Designing a minibinder for a flavodoxin-like protein

The target is a flavodoxin-like domain-containing protein, and the sequence here may be just one domain of it. Its site combines loops bearing aromatic, polar and acidic side chains with a helical surface where hydrophobic residues lie among acids.

Target sequence: MDLEDTNMADNGNLLIGFGTETGNSELLAMDAHEKASSMGIESKCACLDEIESSDLMEAGYLIIVCSTWGDGEQPDNAQDLYDAVEELGDDDLSGVEFAVLALGDTAFDLFCEAGIQWDEVLESKGGKRFYDRIDCDTDYEDEAEEWIDAVLEQISS

Starting binder, 94 residues: DEYSRETAREFFREKRAELDEILEEAEDREDRIERLREFFEEVAEEFEEFAEIYEELERSDEEEEERRRKLHVIGDRLDFLRFMQELIERLINR

Modelled complex:
Amino acid sequence: MDLEDTNMADNGNLLIGFGTETGNSELLAMDAHEKASSMGIESKCACLDEIESSDLMEAGYLIIVCSTWGDGEQPDNAQDLYDAVEELGDDDLSGVEFAVLALGDTAFDLFCEAGIQWDEVLESKGGKRFYDRIDCDTDYEDEAEEWIDAVLEQISS
Amino acid sequence: DEYSRETAREFFREKRAELDEILEEAEDREDRIERLREFFEEVAEEFEEFAEIYEELERSDEEEEERRRKLHVIGDRLDFLRFMQELIERLINR
């Protein structure tokens, strides 16, 4: 862990973006936003279709909560931003620190593919992963809550 | 067709639009809560209907791959309706 990662809570606002068809990622993002507030972490929570790539470039901390739809697809409300991020230059997200919460269903071969795509594209464009991605199955609630707690603790430390 | 992903997406959009309309048109807090409670009951009833469909599919003699496909789409509808119930409850408690 690099020294600047351990002192990030004092250095930036948190953006929490969600992508979902069935609403599960939206509820998790709302929970993360509420918990961040209770910890004194200023954050914004928005659907990925309300976020521009320039907003990502300006984030200090970024949490992406994204479900996989169908056969490994981005949710409709995440696809356009994902495509815009793919068009960024290799260092355009420099200065952004991110973590991805991925939801999926192990019944499908492309488990958590949308979240995996987010995790990979953010790094490929210069973002720094500050916490490992979690890949949650359909029984995600307890794992996701624990992950959110750990991520917010990392930001606050 | 209730086993179509496209029809499921349209169903989700329609439910979100119904909620938006309630929030936009309610006259005051009491009216908003009353309308939200009525909508919650509608959503809960729809959940039970799809839950029965889900149970019947689990027991069906349909080909395994087709049964799994149908269960997934109905499961997505159930997940969405559970989300709507949770969202409505949060809005009532604001």

At the start, binder helix 1 lays Arg5 and Arg9 against target Trp69 and Phe12 against Thr22, while its Arg9 and Arg16 pair with target acids. Binder helix 3 runs from target Phe108, across Thr22, to Leu27, Asp31 and Glu34. All structures and changes in binding here are computed, and none has been checked by experiment.

1. Q: What does D76E+R82H+L87M do to the starting binder? On helix 3, Asp76 rests on target Thr22, Arg82 has no stable partner, and Leu87 grazes target Met30.

A: The combination is predicted to be harmful, so the start remains the running best. Glu76 lies against target Trp69 instead, and Met87 settles on Met30. Leaving Thr22 may cost more than these contacts return.

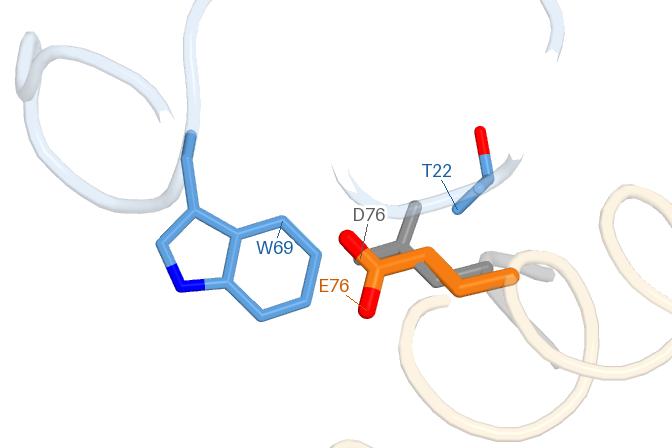
D76E near target Thr22 and Trp69, with the old side chain gray, the new one orange and target residues blue. Only one of the repeated predictions is pictured each time, with dashes for its possible hydrogen bonds; only those that persist from model to model count as bonds in the text.

2. Q: How about F80W+F83Y+E86S, all on helix 3? Phe80 touches target Thr22, Phe83 covers Thr22, Gly23, Glu26 and Leu27, and Glu86 leans on Leu27.

A: This is predicted to be very harmful. The binder cannot be placed reliably, so its new contacts are unknown. Perhaps larger, more polar rings fit poorly around Thr22.

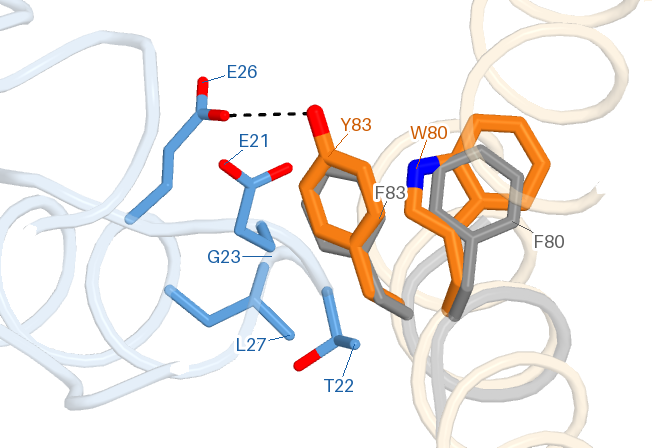
F83Y and F80W beside target Thr22, Gly23, Glu26 and Leu27.

3. Q: What follows from E2I+D79E+M84L? Glu2, in a loop, and Met84, on helix 3, make no lasting contact, while Asp79 only brushes target Thr22.

A: These mutations are predicted to be helpful, and all enter the running best. Glu79 lies against target Thr22 and Asn24 and hydrogen bonds to both, while binder Arg9 fits more closely against target Glu21 and Asp76. Glutamate's extra methylene plausibly supplies reach, although Ile2 and Leu84, still off the interface, could contribute indirectly.

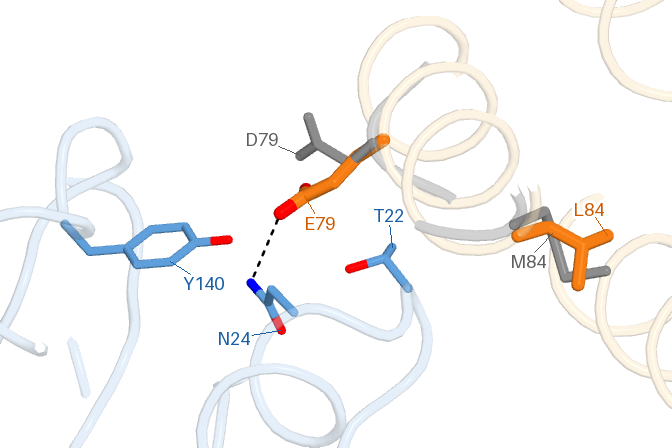
D79E and M84L with target Thr22, Asn24 and Tyr140.

4. Q: Where does H72F+D76Y+E79V lead? On helix 3, His72 touches target Phe108, Asp76 now meets Thr22 and Trp69, and Glu79 bonds to Thr22 and Asn24.

A: It is predicted to be strongly harmful. Phe72 and Tyr76 keep their predecessors' partners, Val79 retains only contact with Thr22, and binder Arg5 leaves target Gly70. Greasier side chains may suit these partly polar loops poorly, but no single mutation can be blamed.

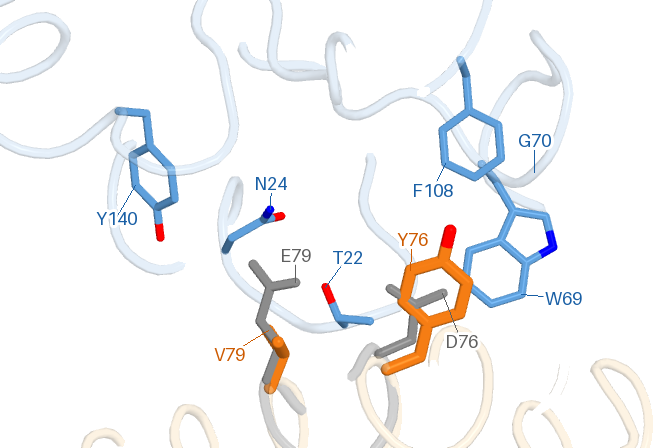
D76Y and E79V among target Thr22, Asn24, Trp69 and Phe108.

5. Q: What should we expect of E24A+D76S+R90F? Binder Glu24, on helix 1, has no regular partner, Asp76 meets target Thr22 and Trp69, and Arg90, late in helix 3, pairs with target Asp31.

A: The predicted effect is very harmful. Ser76 keeps only Trp69, and neither Ala24 nor Phe90 engages the target. Losing the salt bridge and the Thr22 contact probably matters.

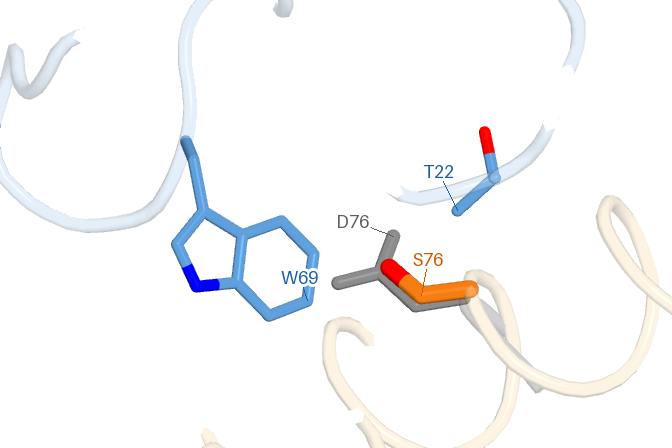
D76S next to target Thr22 and Trp69.

6. Q: And R5Y+I33V+D76Y? Arg5 lies on target Trp69 and Gly70, Ile33 sits off the interface on helix 2, and Asp76 touches target Thr22 and Trp69.

A: This set is predicted to be helpful and is carried forward. Tyr5 keeps the same partners, and Val33 has none. Tyr76 adds a hydrogen bond to the Gly70 backbone, while binder Phe12 gains Trp69 and His72 gains Gly70. Tyrosine may suit this loop by offering both a ring and a hydroxyl, though design 4 shows that D76Y does not guarantee a gain.

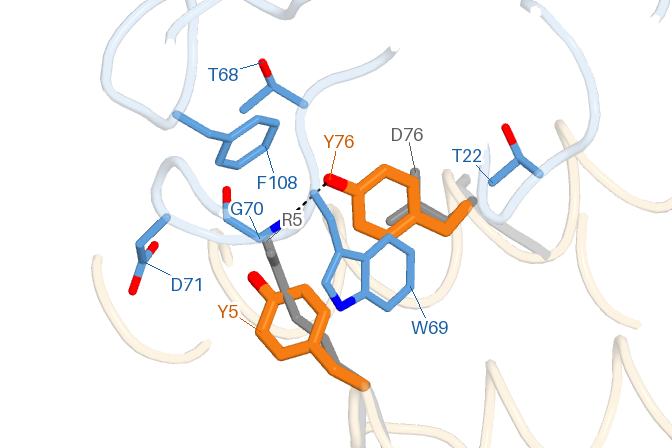
R5Y and D76Y around target Thr22, Trp69, Gly70 and Phe108.

7. Q: What happens with F12R+Y76F+E79Q? Phe12 contacts target Glu21, Thr22 and Trp69. Tyr76 shares the latter two and bonds to Gly70, and Glu79 bonds to Thr22.

A: Together they are predicted to be severely harmful, and no dependable complex emerges. Arginine may be a poor substitute for a ring nestled between loops, and Phe76 lacks the bonding hydroxyl.

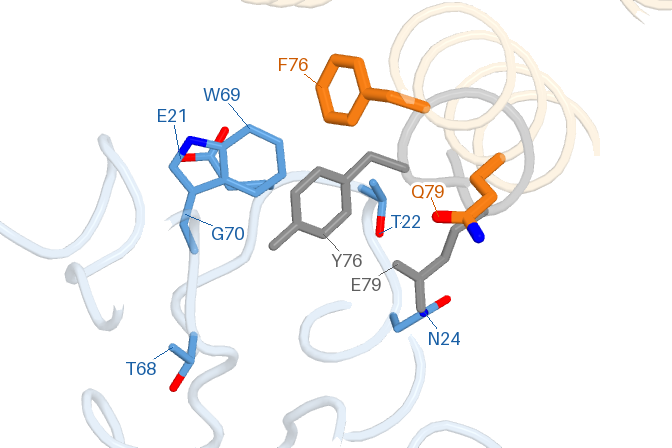
Y76F and E79Q with target Thr22, Asn24, Trp69 and Gly70.

8. Q: How does E79S+F80M+F83H fare? All the old residues touch target Thr22, with Phe83 extending to Gly23, Glu26 and Leu27.

A: It is predicted to be very harmful. The binding position becomes uncertain, leaving no contacts to interpret. Replacing both phenyl rings may strip too much hydrophobic surface from the interface's centre.

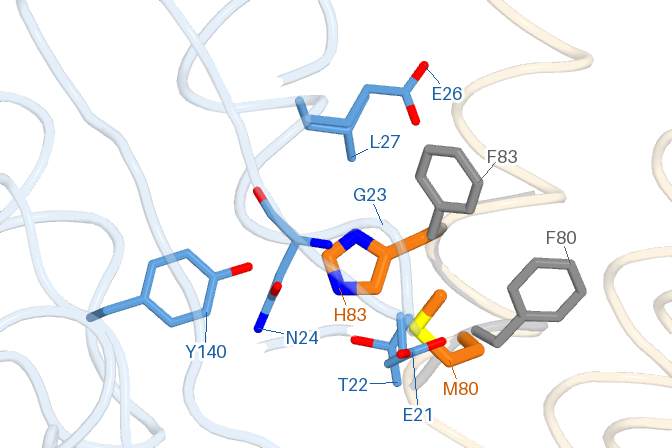
F83H and F80M, laid onto the earlier design's pose, near target Thr22, Gly23, Glu26 and Leu27.

9. Q: What comes of F80L+R90E? Phe80 rests on target Thr22, and Arg90 forms a salt bridge with target Asp31.

A: The pair is predicted to be highly harmful, with no trustworthy placement. Glu90 would probably be repelled by target Asp31 and Glu34, though losing the ring at 80 may also count.

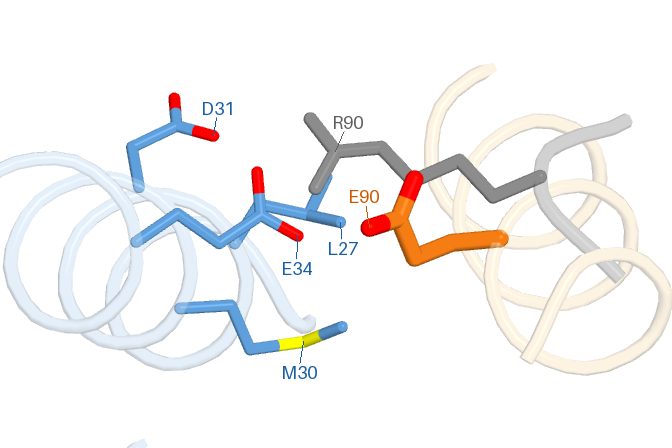
R90E near target Leu27, Met30, Asp31 and Glu34.

10. Q: What about Y76D+R77Y+R82E? Tyr76 touches target Thr22 and Trp69 and bonds to Gly70, while neither helix 3 arginine holds the target steadily.

A: These mutations are predicted to be very harmful. Asp76 still meets Thr22 and Trp69, but the backbone bond goes, as does binder His72's contact with Gly70. Tyr77 and Glu82 find no partners. Besides the lost tyrosine, added negative charge probably suits this acidic target badly.

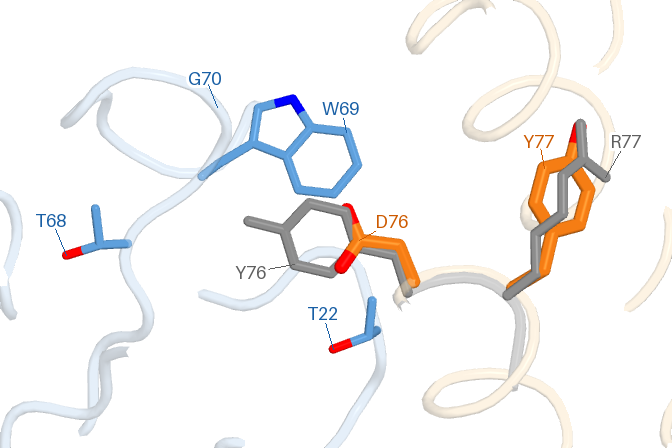
Y76D and R77Y beside target Thr22, Trp69 and Gly70.

11. Q: What does H72Q+E79L+F80M bring? His72 lies against target Gly70 and Phe108, Glu79 bonds to Thr22, and Phe80 also touches Thr22.

A: A strongly harmful effect is predicted, and the binder shifts. Gln72 only skims target Asp109, Leu79 moves to Asp105, and Met80 stays on Thr22. Binder Arg90 gains Leu27, but packing on target Glu21 and Glu26 is lost and binder Glu86 approaches target Glu141. That meeting of like charges may add to the cost.

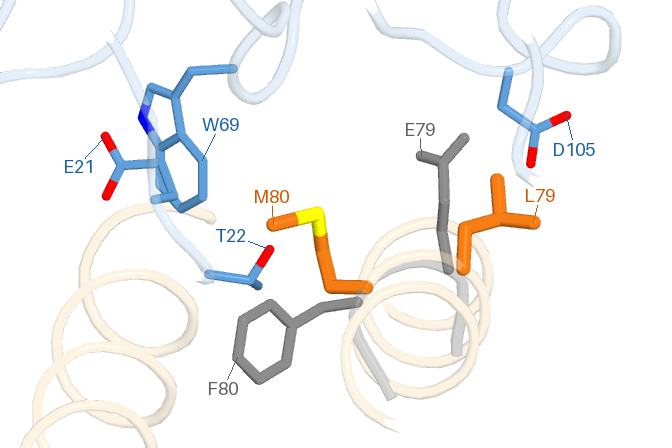
E79L and F80M, with the old binder laid onto the new pose, near target Thr22, Trp69 and Asp105.

12. Q: How will E79K+F80L+F83S turn out? These positions surround target Thr22, with Glu79 hydrogen bonding to it and Phe83 reaching as far as Leu27.

A: The change is predicted to be very harmful, and the complex cannot be modelled with confidence. Serine is plausibly too small and polar to cover Leu27, though its share cannot be separated.

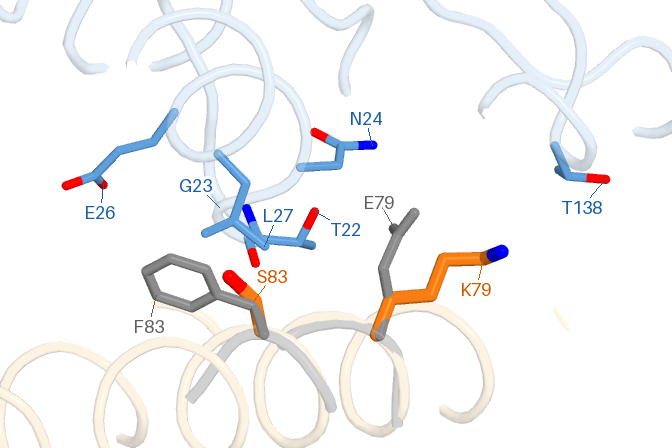
F83S and E79K, laid onto the earlier design's pose, by target Thr22, Asn24 and Leu27.

13. Q: What is the effect of Y5V+E79L? Tyr5 sits on target Trp69 and Gly70, and Glu79 bonds to Thr22.

A: It is predicted to be highly harmful. Val5 keeps only Trp69, Leu79 touches Thr22 without bonding, and binder Arg9 and Phe12 no longer press against target Glu21. Helix 1 may be seated less snugly.

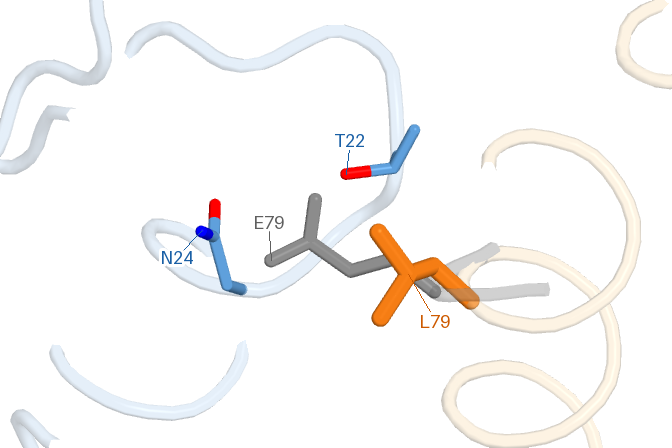
E79L beside target Thr22 and Asn24.

14. Q: And what of E79A+F83I? Glu79 bonds to target Thr22, and Phe83 spans Thr22, Gly23, Glu26 and Leu27.

A: The pair is predicted to be helpful and joins the running best. Ala79 makes no lasting contact, while Ile83 covers Thr22, Gly23, Asn24 and Leu27. Binder Tyr5 moves from Trp69 and Gly70 to Phe108, Arg9 gains a salt bridge to target Glu73, and His72 trades Gly70 for a hydrogen bond to Asp105. Smaller nonpolar side chains may let the helix settle differently. Evidently the bond from position 79 is dispensable here.

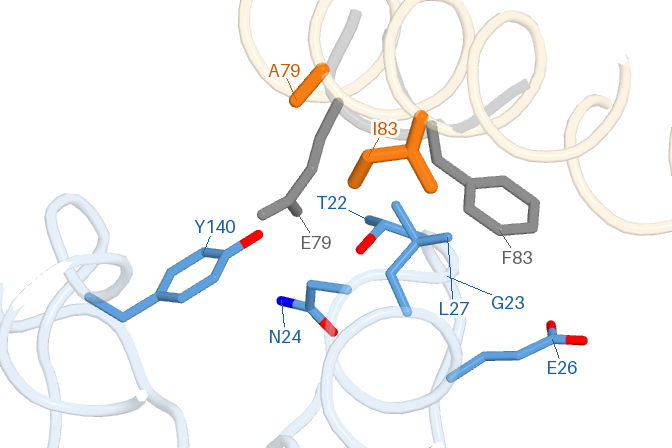
F83I and E79A with target Thr22, Gly23, Asn24 and Leu27.

15. Q: Where does F80Y+L87F take us? Phe80 touches target Thr22, and Leu87 now rests on Met30.

A: This is predicted to be severely harmful, with no reliable binding position. The added hydroxyl or the extra bulk might crowd the interface, but there are no contacts to show it.

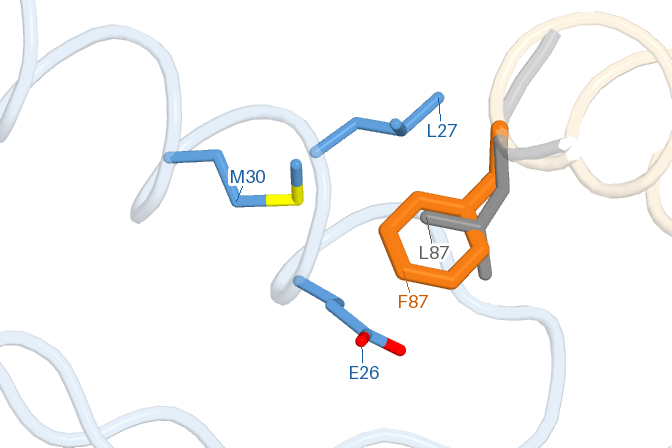
L87F, laid onto the earlier design's pose, near target Glu26, Leu27 and Met30.

16. Q: What happens with Y5F+L87F? Tyr5 lies on target Phe108, and Leu87 on Met30.

A: The mutations are predicted to be harmful. Phe5 turns to Trp69 and Phe87 spreads over Glu26, Leu27 and Met30, but binder Arg82 loses a salt bridge it has acquired with target Glu141, which may outweigh the broader packing. The steeper drop in design 15, which shares L87F, casts suspicion on F80Y.

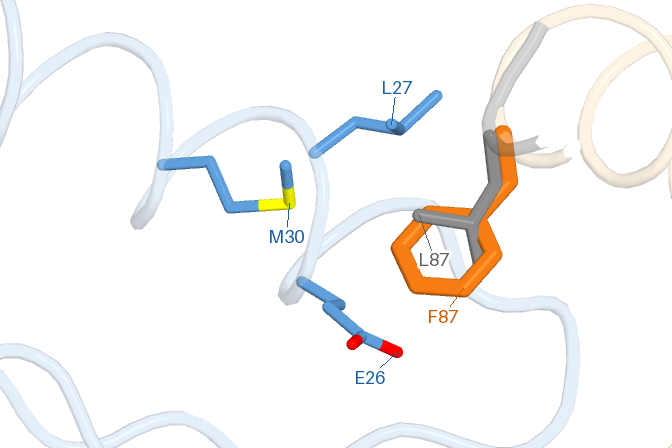
L87F against target Glu26, Leu27 and Met30.

17. Q: How about R13K+R16Y+R90D? Arg13 and Arg16, on helix 1, pair with target Asp76 and Glu26 respectively. Arg90 pairs with target Asp31 and lies across Leu27 and Met30.

A: The set is predicted to be very harmful. The binder moves, Lys13 and Asp90 hold nothing steadily, and Tyr16 just grazes Met30. The loss of salt bridges to this acidic surface is the likely cause.

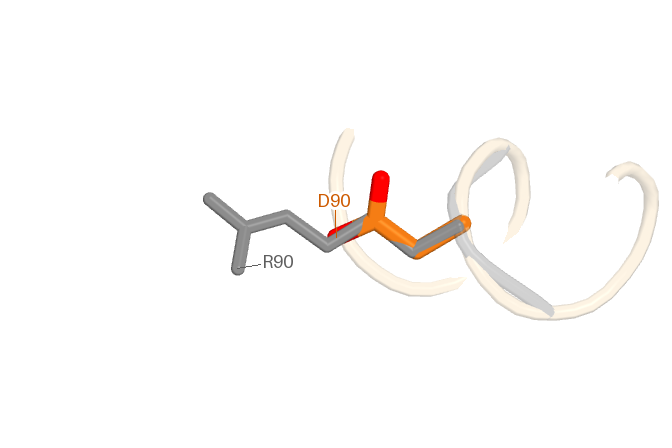
R90D, with the old binder laid onto the new pose and no target residue close enough to draw.

18. Q: What does R13Y+Y76I do? Arg13 pairs with target Asp76, while binder Tyr76 touches Thr22 and Trp69 and now bonds to Asp105.

A: It is predicted to be harmful. Tyr13 contacts and hydrogen bonds to target Glu21 and Asp76, and binder Leu87 gains Leu27. However, Ile76 keeps only Trp69, and Arg82 parts from target Glu141. The new contacts apparently do not repay the lost ring and salt bridges.

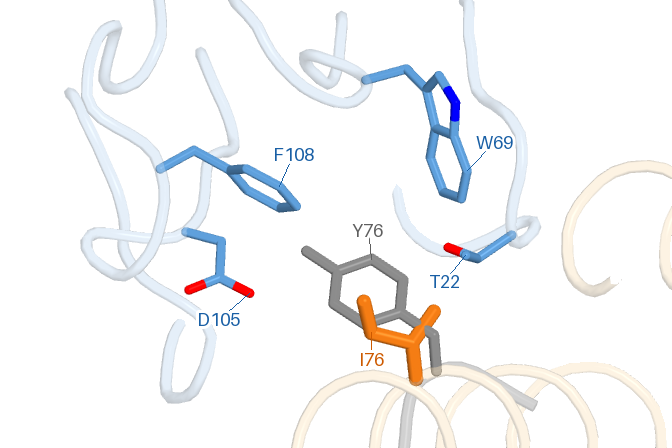
Y76I among target Thr22, Trp69, Asp105 and Phe108.

The overall best is design 14, which carries E2I+R5Y+I33V+D76Y+D79A+F83I+M84L relative to the start. It is predicted to bind far better than the starting binder, with a confidently modelled interface.

Final sequence: DIYSYETAREFFREKRAELDEILEEAEDREDRVERLREFFEEVAEEFEEFAEIYEELERSDEEEEERRRKLHVIGYRLAFLRILQELIERLINR

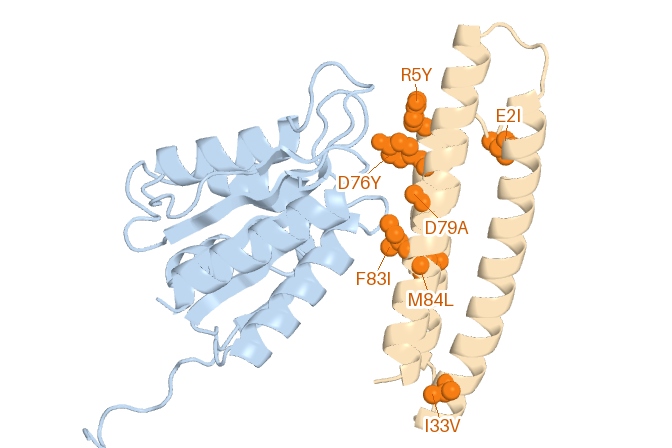
The whole final complex, with the target pale blue, the binder pale orange and side chains that differ from the start as orange spheres.

So what does this target want? The predictions favor a largely hydrophobic centre over target Thr22, Trp69 and Leu27, supplied by binder Phe12, Tyr76, Phe80 and Ile83, with Leu87 on Met30. Position 76 does best as tyrosine, which can both pack and hydrogen bond, and isoleucine at 83 does well alongside a small alanine at 79. At one edge, binder Tyr5 and His72 meet target Phe108, with the histidine also bonding to Asp105.

Around this centre, the predictions favor arginines facing target acids: Arg9 with Glu21, Glu73 and Asp76, Arg13 with Asp76, Arg16 with Glu26, Arg82 with Glu141, and Arg90 with Asp31. They disfavor designs that turn these arginines into acids, replace Phe80 or His72, put a polar residue at 83, or enlarge 87 to phenylalanine. Because the mutations always come in groups, each single-position preference remains an inference.